# Swapping side chains on a nanobody against an HPF/RaiA protein

The target was a ribosome-associated protein of the HPF/RaiA family from Alteromonadaceae. The site consisted of two helical stretches and the loops beside them, and the binder was a 112-residue nanobody.

Target sequence: MDYNITESDFSLSPHQTDIIDTRMGLSLSRFANLIAKCDLTFTNNTQQEPDLPVKCKIHILLHAGHEIEIEDHARELELCFSQAVARAKRSIERHLKHHRGPRLGSSMTTRT

Starting nanobody: EVQLVESGGGLVQAGGSLRLSCVASGITGDRIYMAWYRQPPGNERDWVATILGDSPHYADSVKGRFTVSRDNAKNTLYLQMNSLEPEDTATYYCWDYEDNIWGQGTLVTVSS

This is the structural model for those sequences.
Amino acid sequence: MDYNITESDFSLSPHQTDIIDTRMGLSLSRFANLIAKCDLTFTNNTQQEPDLPVKCKIHILLHAGHEIEIEDHARELELCFSQAVARAKRSIERHLKHHRGPRLGSSMTTRT
Amino acid sequence: EVQLVESGGGLVQAGGSLRLSCVASGITGDRIYMAWYRQPPGNERDWVATILGDSPHYADSVKGRFTVSRDNAKNTLYLQMNSLEPEDTATYYCWDYEDNIWGQGTLVTVSS
Repeated sequence: MDYNITESDFSLSPHQTDIIDTRMGLSLSRFANLIAKCDLTFTNNTQQEPDLPVKCKIHILLHAGHEIEIEDHARELELCFSQAVARAKRSIERHLKHHRGPRLGSSMTTRT
Repeated sequence: EVQLVESGGGLVQAGGSLRLSCVASGITGDRIYMAWYRQPPGNERDWVATILGDSPHYADSVKGRFTVSRDNAKNTLYLQMNSLEPEDTATYYCWDYEDNIWGQGTLVTVSS
């Protein structure tokens, strides 16, 4: 699955890069054909939030024009990314469910 | 058991038009998200157009020239291609999100 790390305040180790690549694959590869662009940003947030010094952003543009932007904070980069990518996955899933629409001819409104 | 079959490809002169069809068989449930991709000779598969519900979306290179539509009663996705250019030469593939399947492709050759 294609993605770009467009900005990082941290020097990513090979191990951290492998974790990011693996978790992107596990969480988002199902949506690869929906995604036009996926950009990752890692920011040192120590001055603003010493207890949560890592900020992670995930920006996804879908071919259908929908944009998803997730921002999360954590003590460590791996946790920050894991939280952010899980939220990104749920946001894509929610977007797809909203476009199924309600079933107007049924006895009750179709949900999610 | 879900299958997608593309048709309508062929040889056409620059400036000409073609309509591609993608017929789905063996389907269950609604197909909310379908797309057209193309693979130029010796190149990667590129996104062309998406229909999400009734909302069409297009790659910049085909906007204003191509129209994606569908007939749910016939389980058919269409791609109307107008003002064709030699750079549109490719194998065109239909893709369905719900079953994550591809058709076998239909070749479009645009001569100058």

Numbering is sequential along each chain, with no antibody scheme applied. The target offered hydrophobic side chains at Phe31, Leu34 and Leu96, a loop at His63 and Ala64, and polar groups at Asn33, His95, His99 and Arg100.

All structures, and all verdicts on whether binding rose, fell or held, came from computation rather than measurement. Each step made one swap in the working design, meaning the best nanobody so far.

## Step 1: Y97H

The binder's Tyr97, in CDR3, lay against the target's Phe31, Leu34 and Leu96. For Y97H, the model expected binding to fall sharply. No reliable pose emerged, but a smaller, more polar ring was probably a poor partner for that greasy patch.

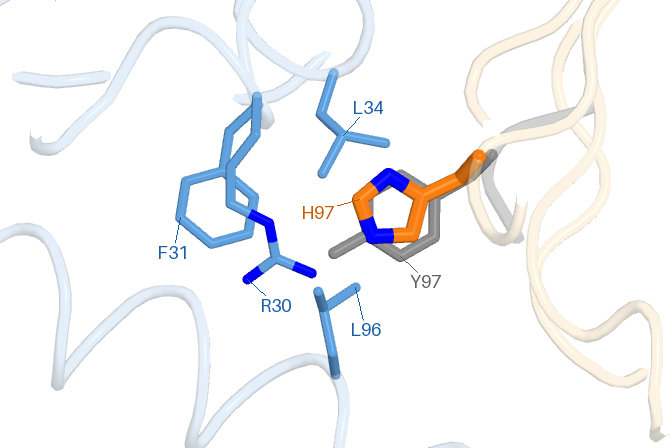
Y97H, with the old side chain in gray, the new one in orange, and the target's Arg30, Phe31, Leu34 and Leu96 in blue. Each close-up shows one of several predicted models, with close polar atoms joined by dashes; only those that persist from model to model count as bonds in the text.

## Step 2: W95S

Trp95, also in the binder's CDR3, rested on the target's Asn33 and Leu34. Had the binder taken on W95S, the predicted result would have been a large loss of binding. The model could not place the variant confidently. Serine presumably left bare the surface that the broad indole had covered.

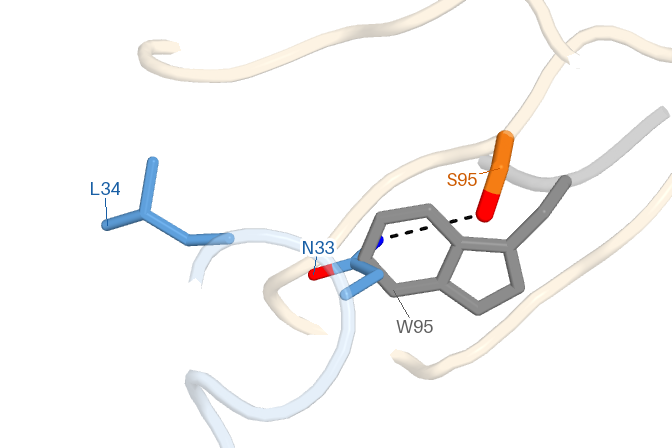
W95S beside the target's Asn33 and Leu34.

## Step 3: Y97A

This swap cut the binder's Tyr97, which touched the target's Phe31, Leu34 and Leu96, down to alanine. Following Y97A, the modelled complex was far less stable. Its pose was uncertain, though a lone methyl group was likely too short to reach the patch.

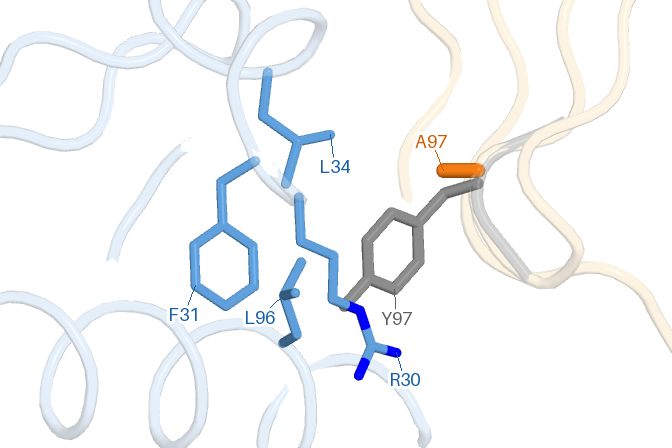
Y97A laid onto the working design's pose, with the target's Arg30, Phe31, Leu34 and Leu96.

## Step 4: Y97W

Here tryptophan replaced the binder's Tyr97 over the same hydrophobic target residues. According to the prediction, the Y97W variant bound worse than the working design, though it lost less than the histidine or alanine versions. There was no trustworthy pose. The indole may have supplied useful hydrophobic surface in an awkwardly bulky shape.

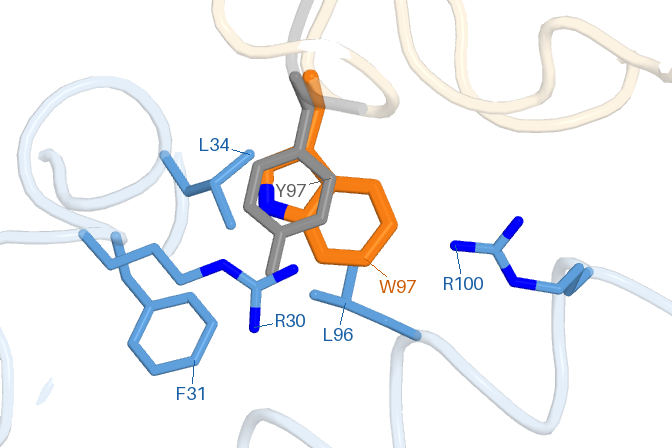
Y97W near the target's Arg30, Phe31, Leu34, Leu96 and Arg100.

## Step 5: T50N

The binder's Thr50, in CDR2, only grazed the target's His63. For T50N, the model expected a steep drop in binding. It found no convincing pose, and so faint a contact did not explain the loss. The small, branched threonine may have mattered to the nanobody's own local shape.

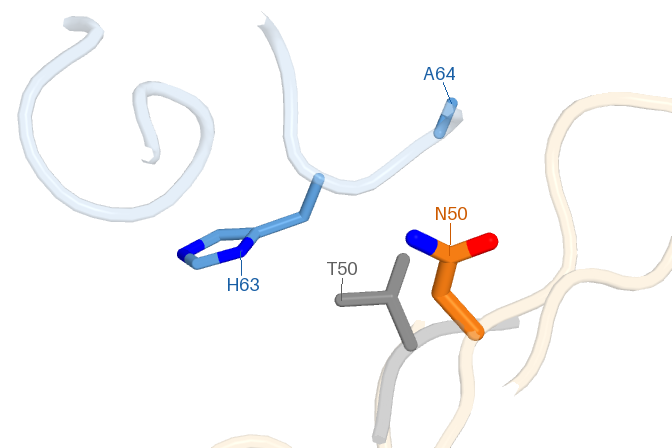
T50N next to the target's His63 and Ala64.

## Step 6: Y33F

Tyr33, in the binder's CDR1, packed against the target's Leu34, Ala64 and Leu96. Taking on Y33F, which removed only the hydroxyl, was predicted to cost a great deal of binding. No dependable pose resulted. The hydroxyl evidently mattered to the model, but the starting contacts showed no hydrogen bond from it to the target, so the reason stayed open.

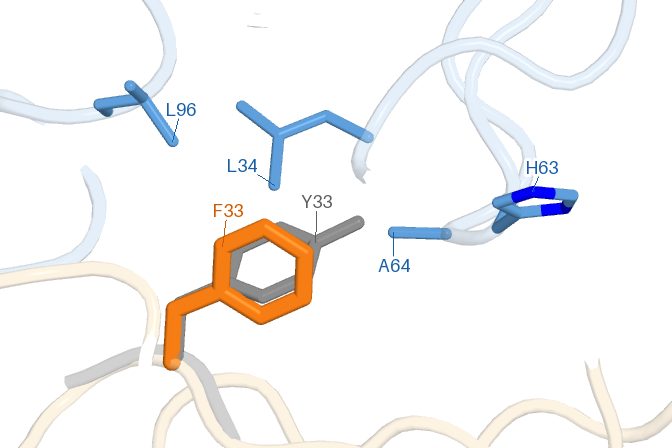
Y33F overlaid on the working design's pose, with the target's Leu34, His63, Ala64 and Leu96.

## Step 7: E98K

The binder's Glu98, in CDR3, formed a salt bridge with the target's Arg100. Following E98K, the computed complex was less stable. The pose was unresolved, but placing a positive charge near arginine plausibly turned attraction into repulsion.

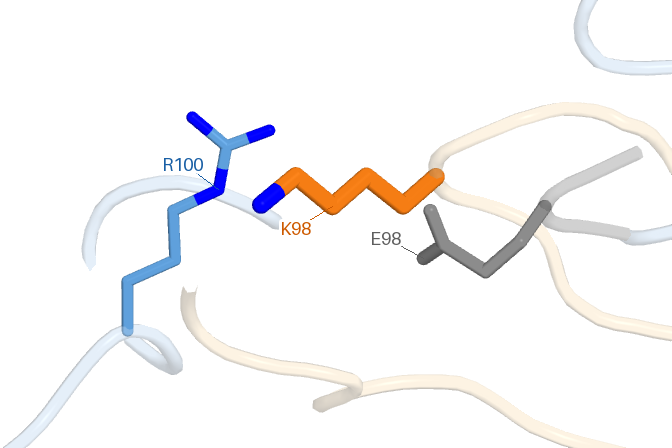
E98K and the target's Arg100.

## Step 8: L52E

Leu52, in the binder's CDR2, sat against the target's Ala64 and His99. According to the prediction, the L52E variant bound about as well as the working design, and the swap was not kept.

Glu52 hydrogen-bonded to the target's His95, and the pose shifted. The binder's Tyr33 left Leu34, packed on His99 and gained a hydrogen bond to the Leu96 backbone, while its Tyr37 settled against Asn33. Its Ile32 lost touch with His99, and its His57 lost a hydrogen bond to the Ala64 backbone. Gains and losses apparently cancelled.

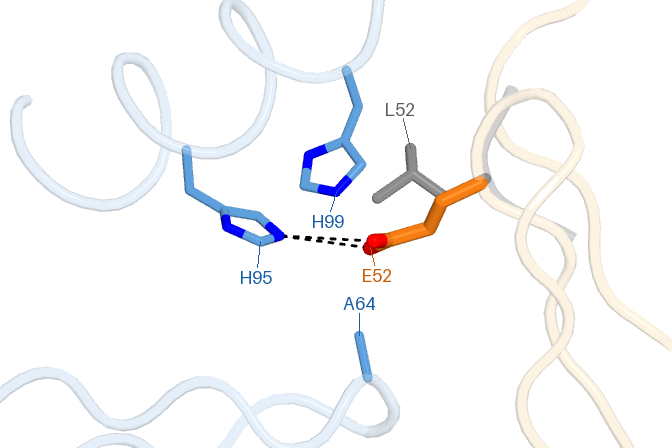
L52E among the target's Ala64, His95 and His99.

## Step 9: T50H

Histidine replaced the binder's Thr50, which had been just within reach of the target's His63. For T50H, the model expected much weaker binding. It offered no firm pose. Since both asparagine and histidine fared badly, the position may have had little room for anything longer than threonine.

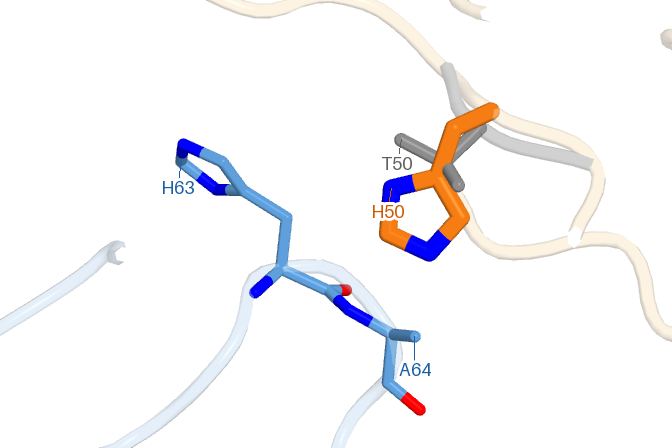
T50H superimposed on the working design's pose, with the target's His63 and Ala64.

## Step 10: E98P

Proline took the place of the binder's Glu98, the salt-bridge partner of the target's Arg100. With E98P, the predicted result was essentially no change in binding, so the working design kept glutamate.

Pro98 made no lasting target contact, the pose moved, and the binder's Tyr33 came off the target's Leu96. The salt bridge therefore looked dispensable. Proline may have compensated by stiffening CDR3.

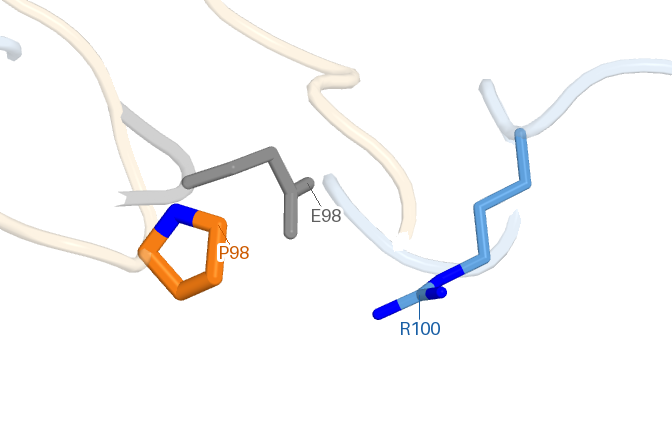
E98P shown with the target's Arg100.

## Step 11: W95P

This swap put proline in place of the binder's Trp95, which covered the target's Asn33 and Leu34. Following W95P, the modelled complex was much less stable. No clear pose was found. Like serine, proline probably could not replace the large ring, and it may also have strained the backbone.

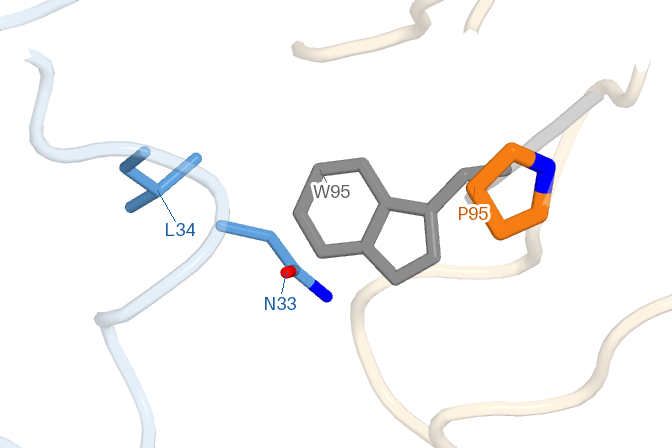
W95P laid onto the working design's pose, with the target's Asn33 and Leu34.

## Step 12: N100T

The binder's Asn100, in CDR3, brushed the target's Asn33. According to the prediction, the N100T variant bound worse than the working design. Thr100 held no consistent contact with the target, and the pose shifted. The lost contact seemed too slight to account for this, so a change in loop shape was a possible cause.

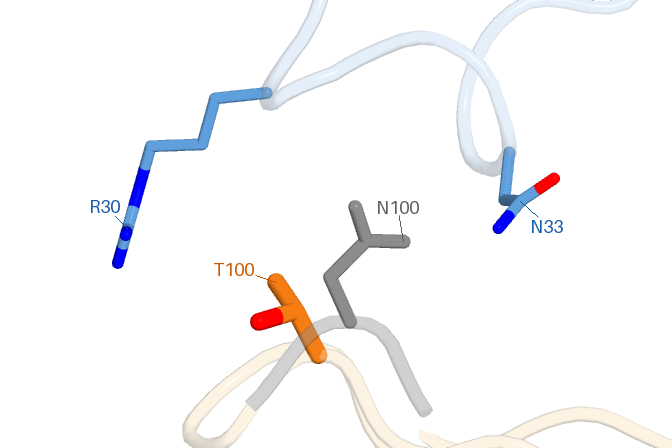
N100T near the target's Arg30 and Asn33.

## Step 13: Y33R

Arginine replaced the binder's Tyr33 against the target's Leu34, Ala64 and Leu96. For Y33R, the model expected binding to fall a long way. The variant could not be positioned reliably. A flexible, charged chain likely suited these nonpolar neighbours poorly, although Y33F had shown that a hydrophobic ring alone was not enough either.

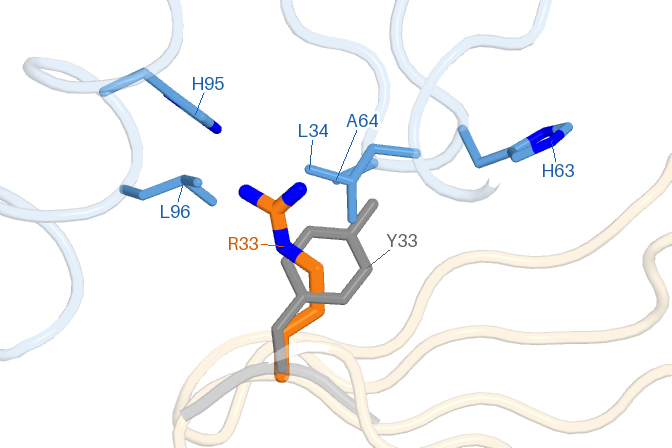
Y33R overlaid on the working design's pose, with the target's Leu34, His63, Ala64, His95 and Leu96.

## Step 14: E98L

The binder's Glu98, paired with the target's Arg100, became leucine. Had the binder adopted E98L, the computed result would have been a heavy loss of binding. No credible pose emerged. The missing salt bridge could not be the whole reason, because proline had been tolerated. Leucine may have been ill suited to this polar spot or to the loop's shape.

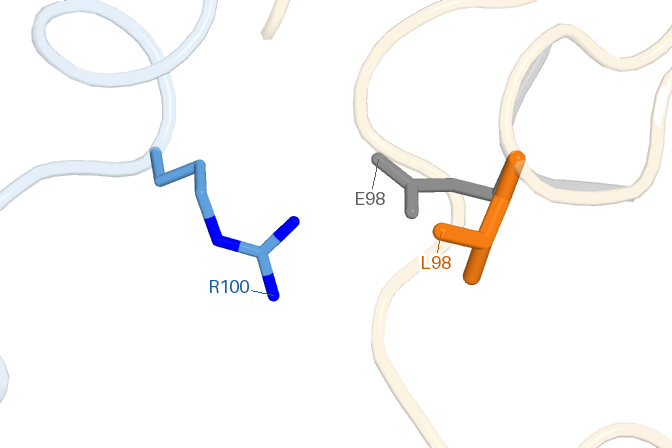
E98L superimposed on the working design's pose, with the target's Arg100.

## Step 15: I32E

Ile32, in the binder's CDR1, leaned on the target's His99 and Arg100. Following I32E, the predicted complex was less stable. The pose moved, and Glu32 only skimmed His99, forming no salt bridge with Arg100. Nonpolar packing against these side chains appeared to be worth more than a complementary charge nearby.

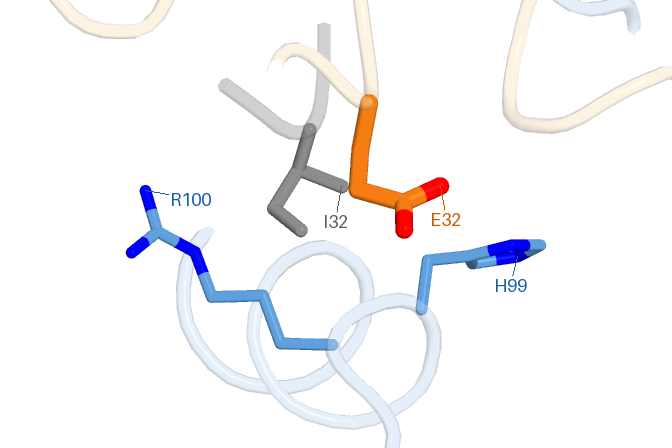
I32E beside the target's His99 and Arg100.

## Step 16: H57M

The binder's His57, in CDR2, packed on the target's Ala64 and hydrogen-bonded to its backbone. According to the prediction, the H57M variant bound far worse than the working design. Its pose was in doubt. Methionine lacked both a flat ring and a good hydrogen-bonding group, and either could have mattered against this loop.

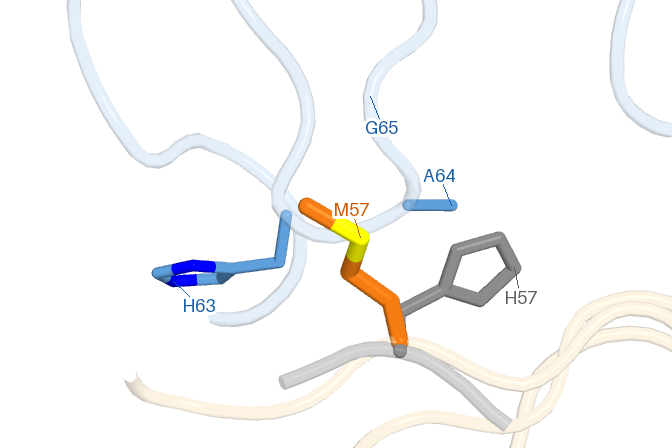
H57M by the target's His63, Ala64 and Gly65.

## Step 17: H57Y

Tyrosine replaced the binder's His57, with its packing and backbone hydrogen bond at the target's Ala64. For H57Y, the model expected binding to rise, and this variant became the working design.

Tyr57 kept both interactions and extended its packing to the target's Gly65. The pose shifted, and the binder's Ile32 lost contact with His99. Alanine and glycine leave the backbone accessible, so a longer flat ring could plausibly cover more of it.

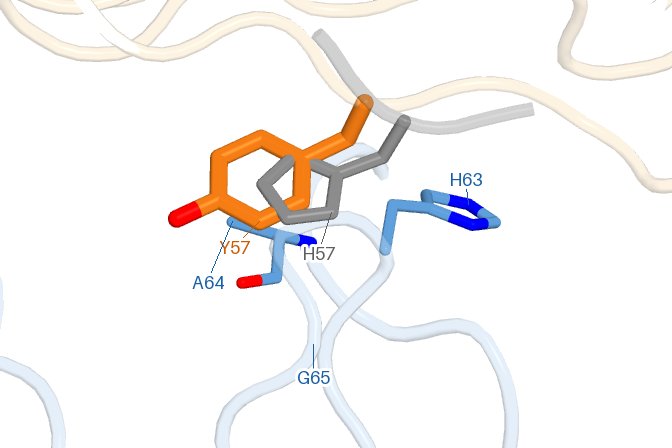
H57Y by the target's His63, Ala64 and Gly65.

## Step 18: Y97L

In the design now carrying H57Y, leucine replaced the binder's Tyr97, which touched the target's Phe31, Leu34 and Leu96. Taking on Y97L brought a predicted improvement in binding, and the swap was carried forward.

Leu97 gave up Phe31 but stayed against Leu34 and Leu96, and the binder's framework Tyr37 gained packing on the target's Asn33. Leucine was less polar than histidine, longer than alanine and slimmer than tryptophan, which perhaps let it fit the target's leucines more snugly. It was tested only alongside Tyr57, whereas those other swaps were tested with His57.

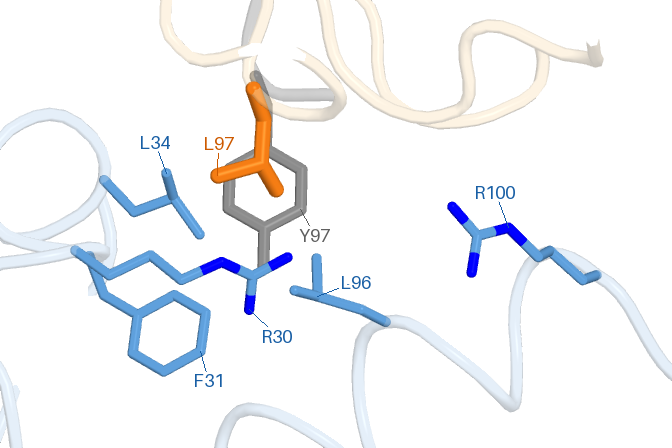
Y97L with the target's Arg30, Phe31, Leu34, Leu96 and Arg100.

## Step 19: Y57K

The binder's Tyr57 lay on the target's Ala64 and Gly65, though its hydrogen bond was no longer evident in the working design. Following Y57K, the modelled complex was far less stable. No reliable pose was obtained. Lysine, like methionine, was flexible and had no ring, which suggested that this surface preferred a flat partner.

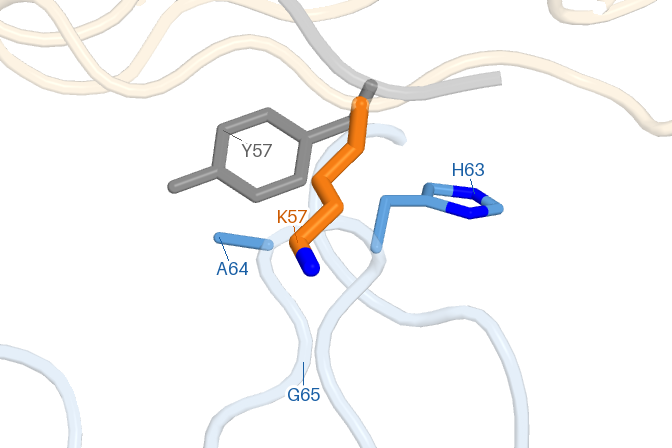
Y57K by the target's His63, Ala64 and Gly65.

## The final design and what the target wanted

The best design carried H57Y and Y97L. It was predicted to bind far better than the starting nanobody, with moderate confidence in the modelled interface.

Final nanobody: EVQLVESGGGLVQAGGSLRLSCVASGITGDRIYMAWYRQPPGNERDWVATILGDSPYYADSVKGRFTVSRDNAKNTLYLQMNSLEPEDTATYYCWDLEDNIWGQGTLVTVSS

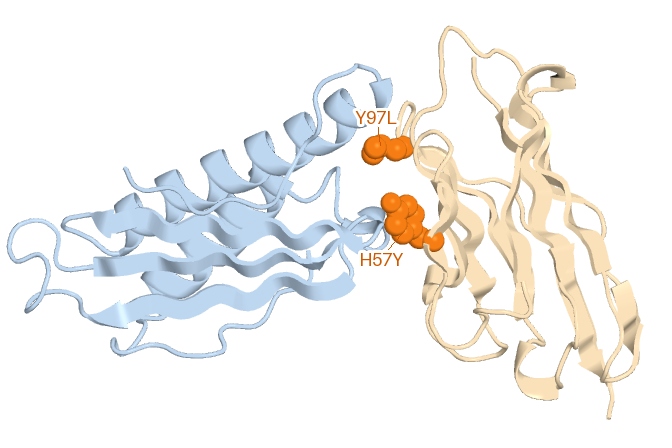
The whole final complex, with the target in pale blue, the binder in pale orange, and the side chains that differ from the start as orange spheres.

The predictions favored a hydrophobic core built around the target's Leu34. The binder covered it with a medium-sized aliphatic chain at Leu97, which also reached Leu96, a broad ring at Trp95, which also reached Asn33, and Tyr33, whose hydroxyl was worth keeping. Against the target's Ala64 and Gly65, they favored an aromatic ring at binder position 57, with tyrosine ahead of histidine.

Around that core, the binder's Ile32 supplied nonpolar packing on the target's His99 and Arg100, and its Leu52 met His95 and His99. The framework contributed too, though it was never varied: Tyr37 and Trp102 packed on the target's Asn33, Tyr37 also bonded to that residue's backbone, and Trp47 rested on His63.

Binder position 52 tolerated glutamate and position 98 tolerated proline, neither with a predicted gain. The predictions argued against shrinking Trp95, placing a tiny, polar or oversized residue at 97, using flexible chains at 57, introducing charge at 32 or 33, and putting lysine or leucine at 98. They also favored leaving the binder's Thr50 and Asn100 alone, however lightly those residues touched the target.